Q: The target is a MerR family transcriptional regulator from Kyrpidia.

Target sequence: MQSDGLYRIGELAKAARVSRRTVDFYTRMGLVTPEERTEGNYRLYGEDALKRLLYIQELKKRKYTLEEIRNRLDAMDRQTPPSDTVHRMEKLQELMKQLETELSELRPELRQCATRLSDSFQRTTVQRALAQGLSLAQALLLFIYDSQWLNL

Starting binder sequence: EDFEELFEEFKKLMEKFGDNEPGKELAEDLKEVMEKFDKLIDAMEGDPELRRRIMRIFMLILKMFAEILQIIYNANQ

This is the structural model for those sequences.
Amino acid sequence: MQSDGLYRIGELAKAARVSRRTVDFYTRMGLVTPEERTEGNYRLYGEDALKRLLYIQELKKRKYTLEEIRNRLDAMDRQTPPSDTVHRMEKLQELMKQLETELSELRPELRQCATRLSDSFQRTTVQRALAQGLSLAQALLLFIYDSQWLNL
Amino acid sequence: EDFEELFEEFKKLMEKFGDNEPGKELAEDLKEVMEKFDKLIDAMEGDPELRRRIMRIFMLILKMFAEILQIIYNANQ
């Protein structure tokens, strides 16, 4: 849980309260997809796989057949954002790091100018506008990460 | 320069959002911020180094919003 958010098959099965055989079956059927394999050729599953498995279990409780479940999962996959969106999300993370760096370097310069009253008002106004813009960008990025089309 | 190019690209992106498109409110809010920032930069001609740093910060904010708006637009096509 504290590591990189990846599960081995046994850990995933435990988290979803199903057997390892069930996870293996869904994987072979293409209903759940591992993110990568370890050096020992073990499957590693991400958080998306856990969410998908829990969704499958809910549909089974409602007596959906495997074919009906597959059709619903395929429909969800067609709504998955294109790879361009994933690239743009990575770009956003890099821009946020750069912005944090620039703001950190600007802060001492603003303090050095604190003795001038009119400049202090102008700096306060700019500082407020930049904080507002950054806060808005962070809120929207979190909304996109939490939105149904990125997280299901 | 780079700022003017980014500003024009951002305006083109905002034109893609109709009145009922998701992201229109964000685009309008950012337009207001851009107008206020533009006036502030003009007022800071007396400190070129500070002006340059603030312009770089604003350019980064614009780039972030452009990426966000493009993601929203693509998701709703």

Every structure and binding outcome here is computed, not measured.

If the binder carries alanine in place of Arg53 and valine in place of Arg56, does its predicted binding get stronger?

A: No, it is predicted to weaken greatly. These helix 3 arginines form salt bridges with the target, Arg53 to Glu105 and Glu109, and Arg56 to Glu102. The variant has no reliable placement, probably because small neutral side chains leave that acidic patch unpaired. The starting design remains the running best.

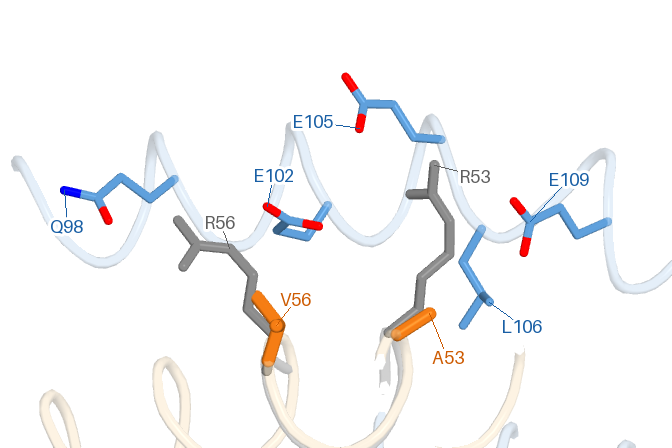
Alanine in place of Arg53 and valine in place of Arg56, overlaid on the earlier pose, with old side chains gray, new ones orange and target residues, including Glu102, Glu105 and Glu109, blue. The close-ups each come from a single predicted structure, whose polar contacts are dashed; the discussion ignores those that don't recur across predictions.

Q: With phenylalanine in place of Lys63, aspartate in place of Glu67 and lysine in place of Ala75, is the binder stronger or weaker than the running best?

A: Much weaker, by prediction, with no dependable bound structure. Glu67 pairs with the target's Arg88 and Lys91, which the shorter aspartate may struggle to reach. Lys63 rests on target Leu95 and Ala75 has no consistent partner, but either substitution could share the blame.

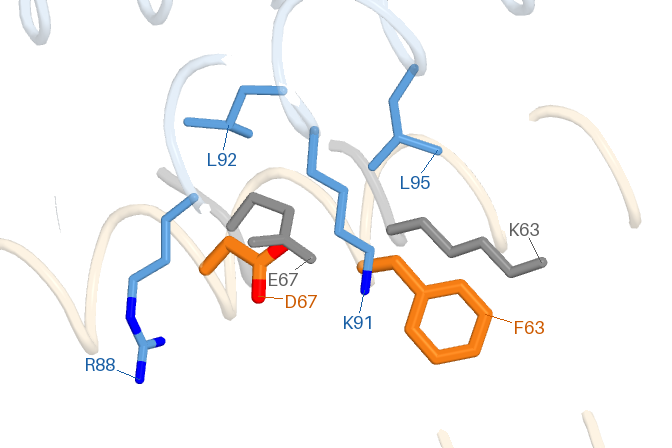
Aspartate in place of Glu67 and phenylalanine in place of Lys63, with target Arg88, Lys91 and Leu95.

Q: Does the variant with glutamine in place of Lys63 bind more tightly than the running best?

A: Yes, it is predicted to bind more tightly. Both side chains lie against target Leu95. Elsewhere, binder Met44 gains contact with target Leu117, Arg53 a salt bridge to target Glu102, and Arg56 a hydrogen bond to target Gln98. Removing a charge beside a hydrophobic residue may let the helix settle better. Gln63 is carried forward.

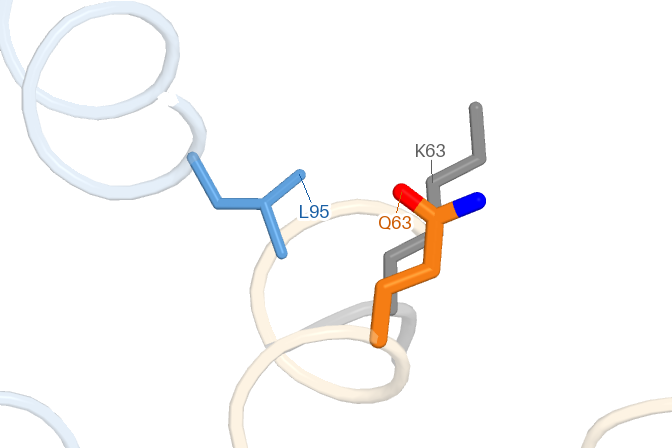
Glutamine in place of Lys63, with target Leu95.

Q: Would histidine in place of Leu26, methionine in place of Ile71 and valine in place of Ile72 be a step backward?

A: Yes, predicted binding worsens. Position 26, on helix 2, trades the target's Leu140 and Trp149 for Phe143, and Val72 only grazes that tryptophan. Met71 adds target Met89, but binder Val33, Phe37 and Met44 lose contacts. A polar histidine may suit this hydrophobic patch poorly, though the round does not isolate it.

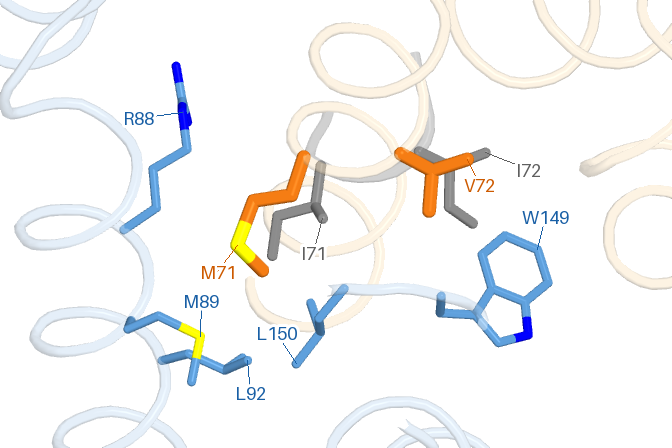
Methionine in place of Ile71 and valine in place of Ile72, with target Arg88, Met89 and Trp149 and the old binder overlaid on the new pose.

Q: If the binder carries glutamine in place of Ile57 and lysine in place of Glu67, does binding get stronger?

A: No, it is expected to weaken sharply, and no clear binding arrangement emerges. Ile57 nestles among target Leu99, Leu103, Leu106 and Leu130, where an amide would probably lack hydrogen-bond partners. Lysine at 67 presumably turns attraction to target Arg88 into repulsion. Either could explain the loss.

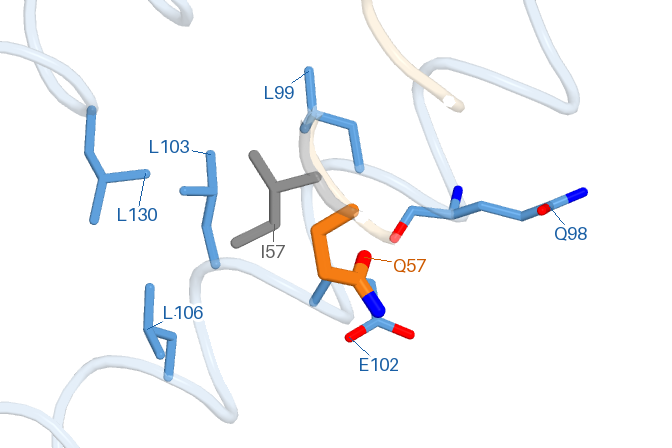
Glutamine in place of Ile57, overlaid on the earlier pose, with target Leu99, Leu103, Leu106 and Leu130.

Q: Which better describes the variant with alanine in place of Phe65 and threonine in place of Ile71: a stronger binder or a weaker one?

A: A far weaker one in the predictions, which cannot place it with confidence. Phe65 covers target Leu136 and Leu140, while Ile71 leans on target Arg88. Both substitutions strip hydrophobic surface from helix 3, the likely cause.

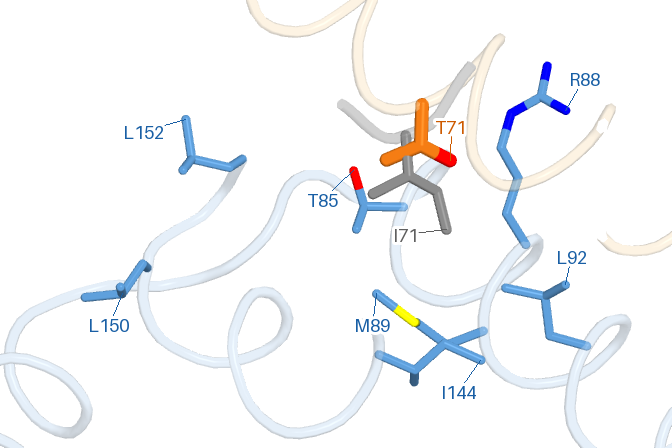
Threonine in place of Ile71, with target Thr85, Arg88 and Ile144.

Q: Does the binder hold more tightly with valine in place of Ile61 and asparagine in place of Gln70?

A: No, less tightly, as modelled. Val61 keeps target Leu99 but no longer reaches Gly133, while Asn70 still meets target Arg88. Despite some gains elsewhere, binder Ile57 loses target Leu99 and Leu130, and binder Phe37 loses target Ala129. The shorter side chains may loosen the middle of the interface.

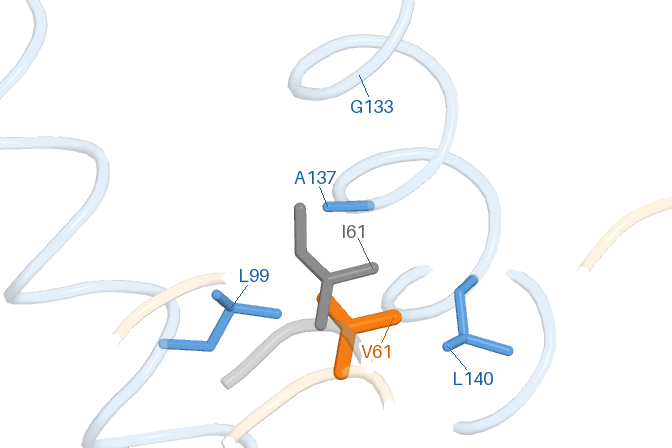
Valine in place of Ile61, with target Leu99 and Gly133.

Q: Would glutamine in place of Asp29, valine in place of Leu40 and isoleucine in place of Ala43 be a step backward?

A: No, a predicted step forward. Along helix 2, positions 29 and 40 keep their target partners, Leu136 and Val126. Where Ala43 hardly reaches target Gln122, isoleucine sits against both it and Thr125. That added surface may outweigh a lost hydrogen bond from binder Lys36 to target Gln132, although the credit cannot be divided. All three join the running best.

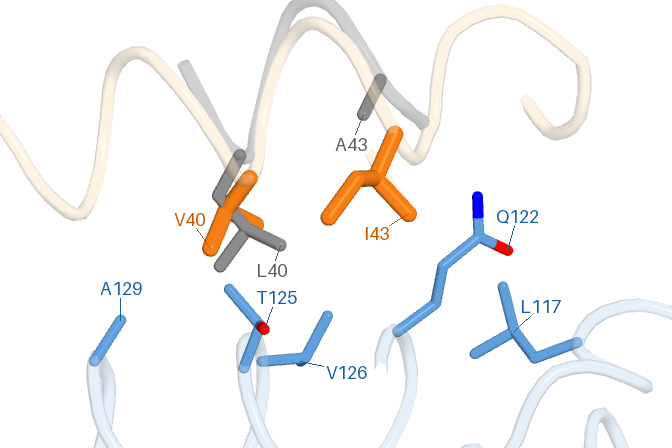
Valine in place of Leu40 and isoleucine in place of Ala43, with target Gln122, Thr125 and Val126.

Q: With lysine in place of Glu32, tryptophan in place of Val33 and arginine in place of Glu67, does binding get stronger?

A: No, computed binding falls steeply, leaving no trustworthy complex. Glu32 hydrogen-bonds to target Gln132, and Val33 fits against target Gly133 and Leu136, where tryptophan may be too bulky. Arginine at 67 also gives up the salt bridge to target Arg88.

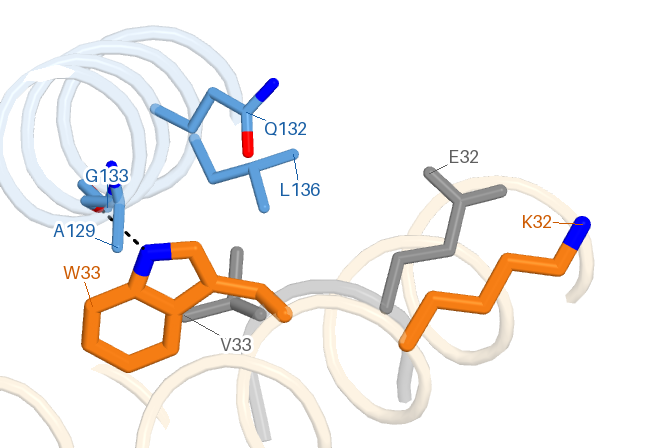
Tryptophan in place of Val33 and lysine in place of Glu32, with target Gln132, Gly133 and Leu136.

Q: Do valine in place of Ile68 and phenylalanine in place of Ile72 make a stronger binder or a weaker one?

A: A stronger one, by prediction. Val68 keeps the target's Leu92 and Leu140 but releases Phe143 and Ile144. Position 72 takes those over, leaving target Trp149, and binder Ile71 gains target Thr85. The smaller and larger side chains, one helical turn apart, may complement each other. Both are kept.

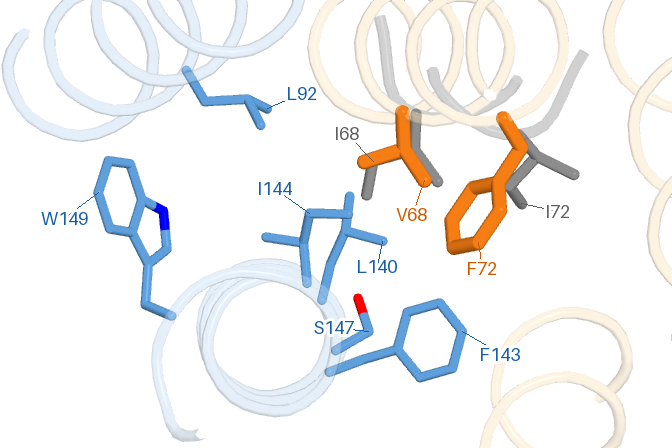
Valine in place of Ile68 and phenylalanine in place of Ile72, with target Leu92, Leu140, Phe143 and Ile144.

Q: Does the variant with glutamate in place of Arg56, methionine in place of Phe65 and arginine in place of Glu67 bind more tightly?

A: No, far less tightly in the predictions, and its position is uncertain. The charge reversals would set like charges against target Glu102 and Arg88, both formerly salt-bridge partners. Losing the aromatic ring on target Leu136 and Leu140 may add to the damage.

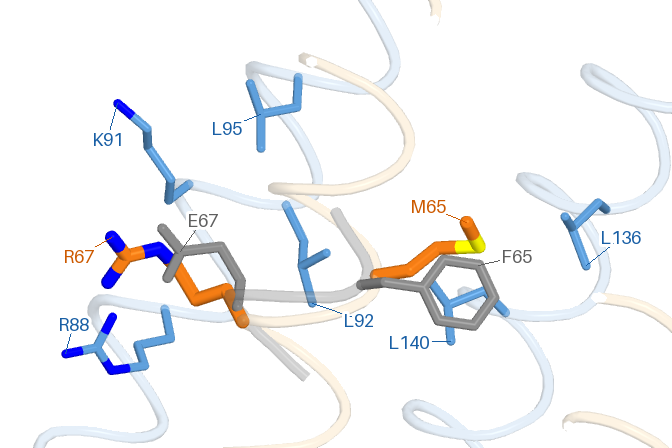
Arginine in place of Glu67 and methionine in place of Phe65, overlaid on the earlier pose, with target Arg88, Lys91, Leu136 and Leu140.

Q: Would methionine in place of Ile71, on its own, be a step backward?

A: No, predicted binding more or less stands still. Methionine keeps the target's Arg88 and Ile144 and exchanges Thr85 for Met89, apparently an even trade. Ile71 stays.

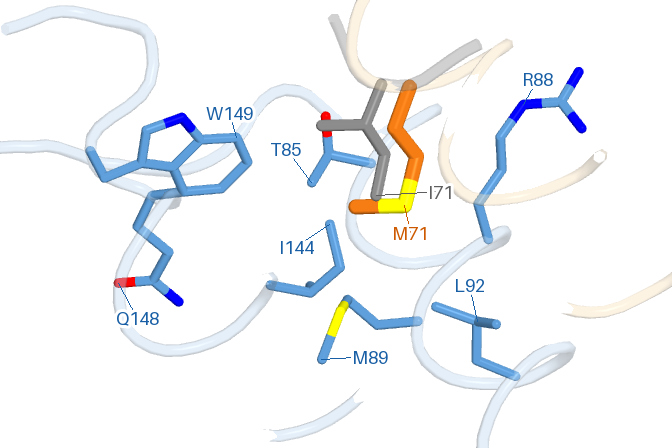
Methionine in place of Ile71, with target Thr85, Arg88, Met89 and Ile144.

Q: If the binder carries glutamine in place of Val33 and methionine in place of Phe65, does binding get stronger?

A: No, it is predicted to weaken instead. Gln33 adds a hydrogen bond to the backbone of target Ala129, but Met65 loses target Leu136 and only brushes Leu140. Binder Gln29, Lys36 and Phe37 also shed contacts. The gains seem too small to repay the lost packing.

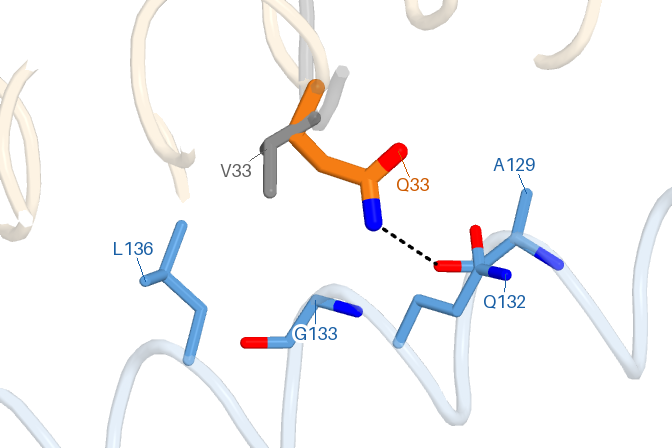
Glutamine in place of Val33, with target Ala129, Gln132, Gly133 and Leu136.

Q: Which better describes the binder with aspartate in place of Lys36: stronger or weaker?

A: Neither; it is predicted to bind about equally. Aspartate keeps the target's Ala129, drops Gln132 and forms a salt bridge with Arg128. Charge pairs must compete with water, which may be why this one brings no net benefit. Lys36 remains.

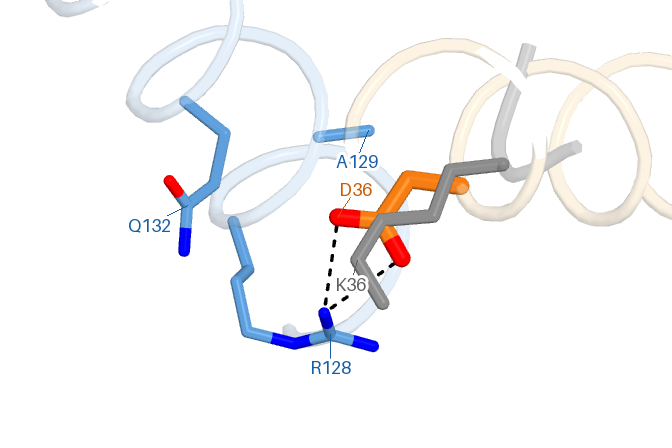
Aspartate in place of Lys36, with target Arg128, Ala129 and Gln132.

Q: Does the variant with leucine in place of Phe72 bind more tightly than the running best?

A: No, about as tightly, as computed. Leucine holds target Phe143 without reaching Ile144, suggesting that an aromatic ring is optional here. The running best is unchanged.

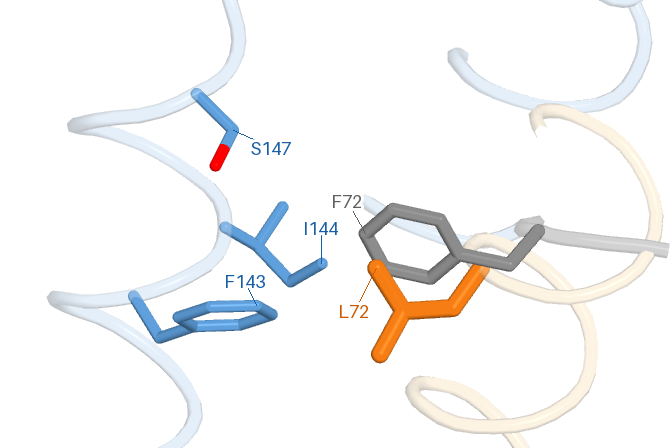
Leucine in place of Phe72, with target Phe143 and Ile144.

Q: Would tryptophan in place of Phe37, aspartate in place of Gln70 and asparagine in place of Ile71 be a step backward?

A: Yes, predicted binding worsens greatly, and the contacts do not explain it. Trp37 retains target Ala129 and Leu130, Asp70 gains a salt bridge to target Arg88, and Asn71 hydrogen-bonds to target Thr85. Burying a polar group at 71 might be costly, but that is a guess.

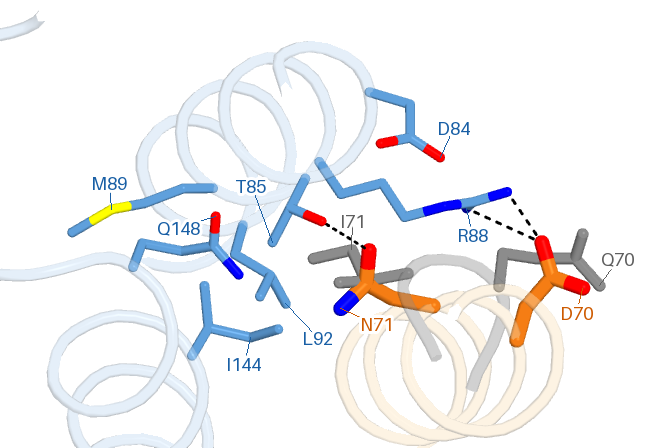
Asparagine in place of Ile71 and aspartate in place of Gln70, with target Thr85, Arg88 and Ile144.

Q: With methionine in place of Lys36 and tyrosine in place of Phe72, does binding get stronger?

A: No, it is expected to stay about the same. Met36 adds contact with target Arg128, while Tyr72 keeps target Phe143 and loses Ile144. Both positions seem tolerant, though opposing effects could cancel. Neither substitution is adopted.

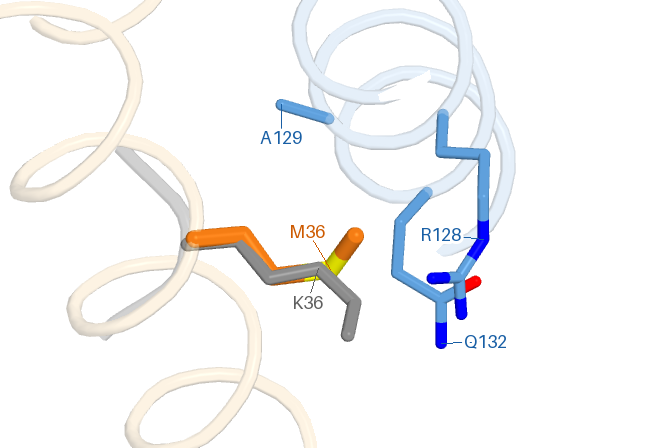
Methionine in place of Lys36, with target Arg128, Ala129 and Gln132.

Q: Do methionine in place of Gly23 and valine in place of Phe72 give a stronger binder or a weaker one?

A: A stronger one, the predictions say. Gly23, on helix 2, scarcely meets target Phe143, whereas methionine lies against it. Val72 keeps that ring while losing target Ile144. Binder Val68 now reaches the ring too, and Ile61 gains target Leu136. Enclosing the target's Phe143 from both helices plausibly helps, though neither substitution is tried alone. Both are carried forward.

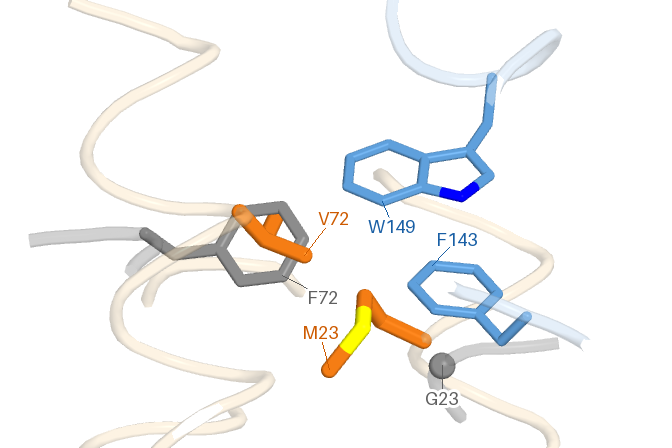
Valine in place of Phe72 and methionine in place of Gly23, with target Phe143 and Trp149 and the old binder overlaid on the new pose.

Q: Does the variant with phenylalanine in place of Val40 and tyrosine in place of Leu60 bind more tightly than the running best?

A: No, it is predicted to bind less tightly. Phe40 keeps target Val126 but loses Thr125, while Tyr60, on helix 3, retains target Gln98 and Leu99 and adds Glu102. Binder Val33, Ile43 and Arg53 lose touch with target Leu136, Thr125 and Leu106, respectively, so one or both bulky rings may prop the surfaces apart. Neither substitution is kept.

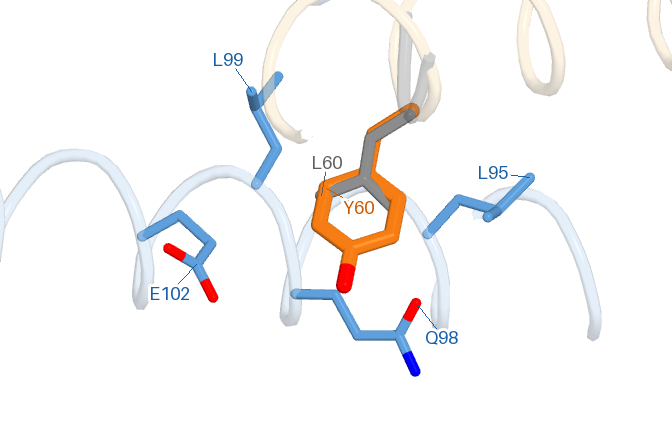
Tyrosine in place of Leu60, with target Gln98, Leu99 and Glu102.

Q: Which design is best overall?

A: The one carrying Met23, Gln29, Val40, Ile43, Gln63, Val68 and Val72. It is predicted to bind far better than the start, with a confidently modelled interface.

Final sequence: EDFEELFEEFKKLMEKFGDNEPMKELAEQLKEVMEKFDKVIDIMEGDPELRRRIMRIFMLILQMFAEVLQIVYNANQ

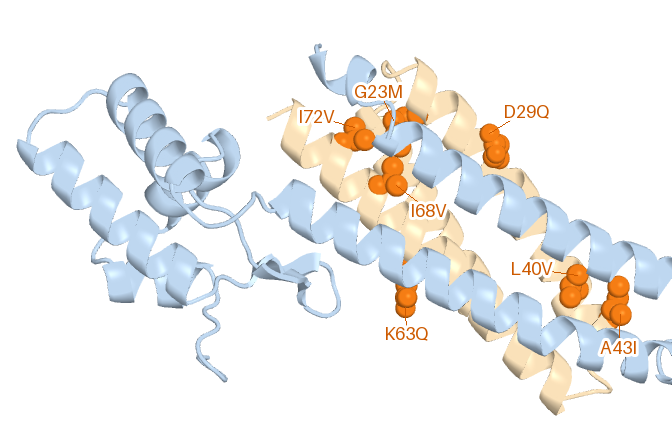
The whole final complex, with the target pale blue, the binder pale orange and side chains that differ from the start as orange spheres.

Q: What does this target want from a binder?

A: The predictions favor a hydrophobic stripe on helix 3, where binder Ile57, Leu60, Ile61, Met64, Phe65 and Val68 meet a leucine-rich target surface. Complementary charges flank it: binder Arg53 and Arg56 face the acidic patch around target Glu102, and binder Glu67 faces target Arg88. Neutral glutamine is preferred to lysine at 63.

On helix 2, they favor compact Val33, with Phe37, Val40 and Ile43 extending the nonpolar face. Binder Met23, Leu26 and a hydrophobic residue at 72 gather around target Phe143. Position 71 accepts isoleucine or methionine, and 36 tolerates either charge.

They disfavor removing or reversing the charges at 53, 56 and 67, shortening 61 or 67, losing the ring at 65, and putting polar side chains at 26, 57 or 71, larger ones at 33, or aromatic rings at 40 or 60. Those warnings come from combined substitutions, so individual blame is uncertain. An extra salt bridge or hydrogen bond does not by itself ensure better predicted binding.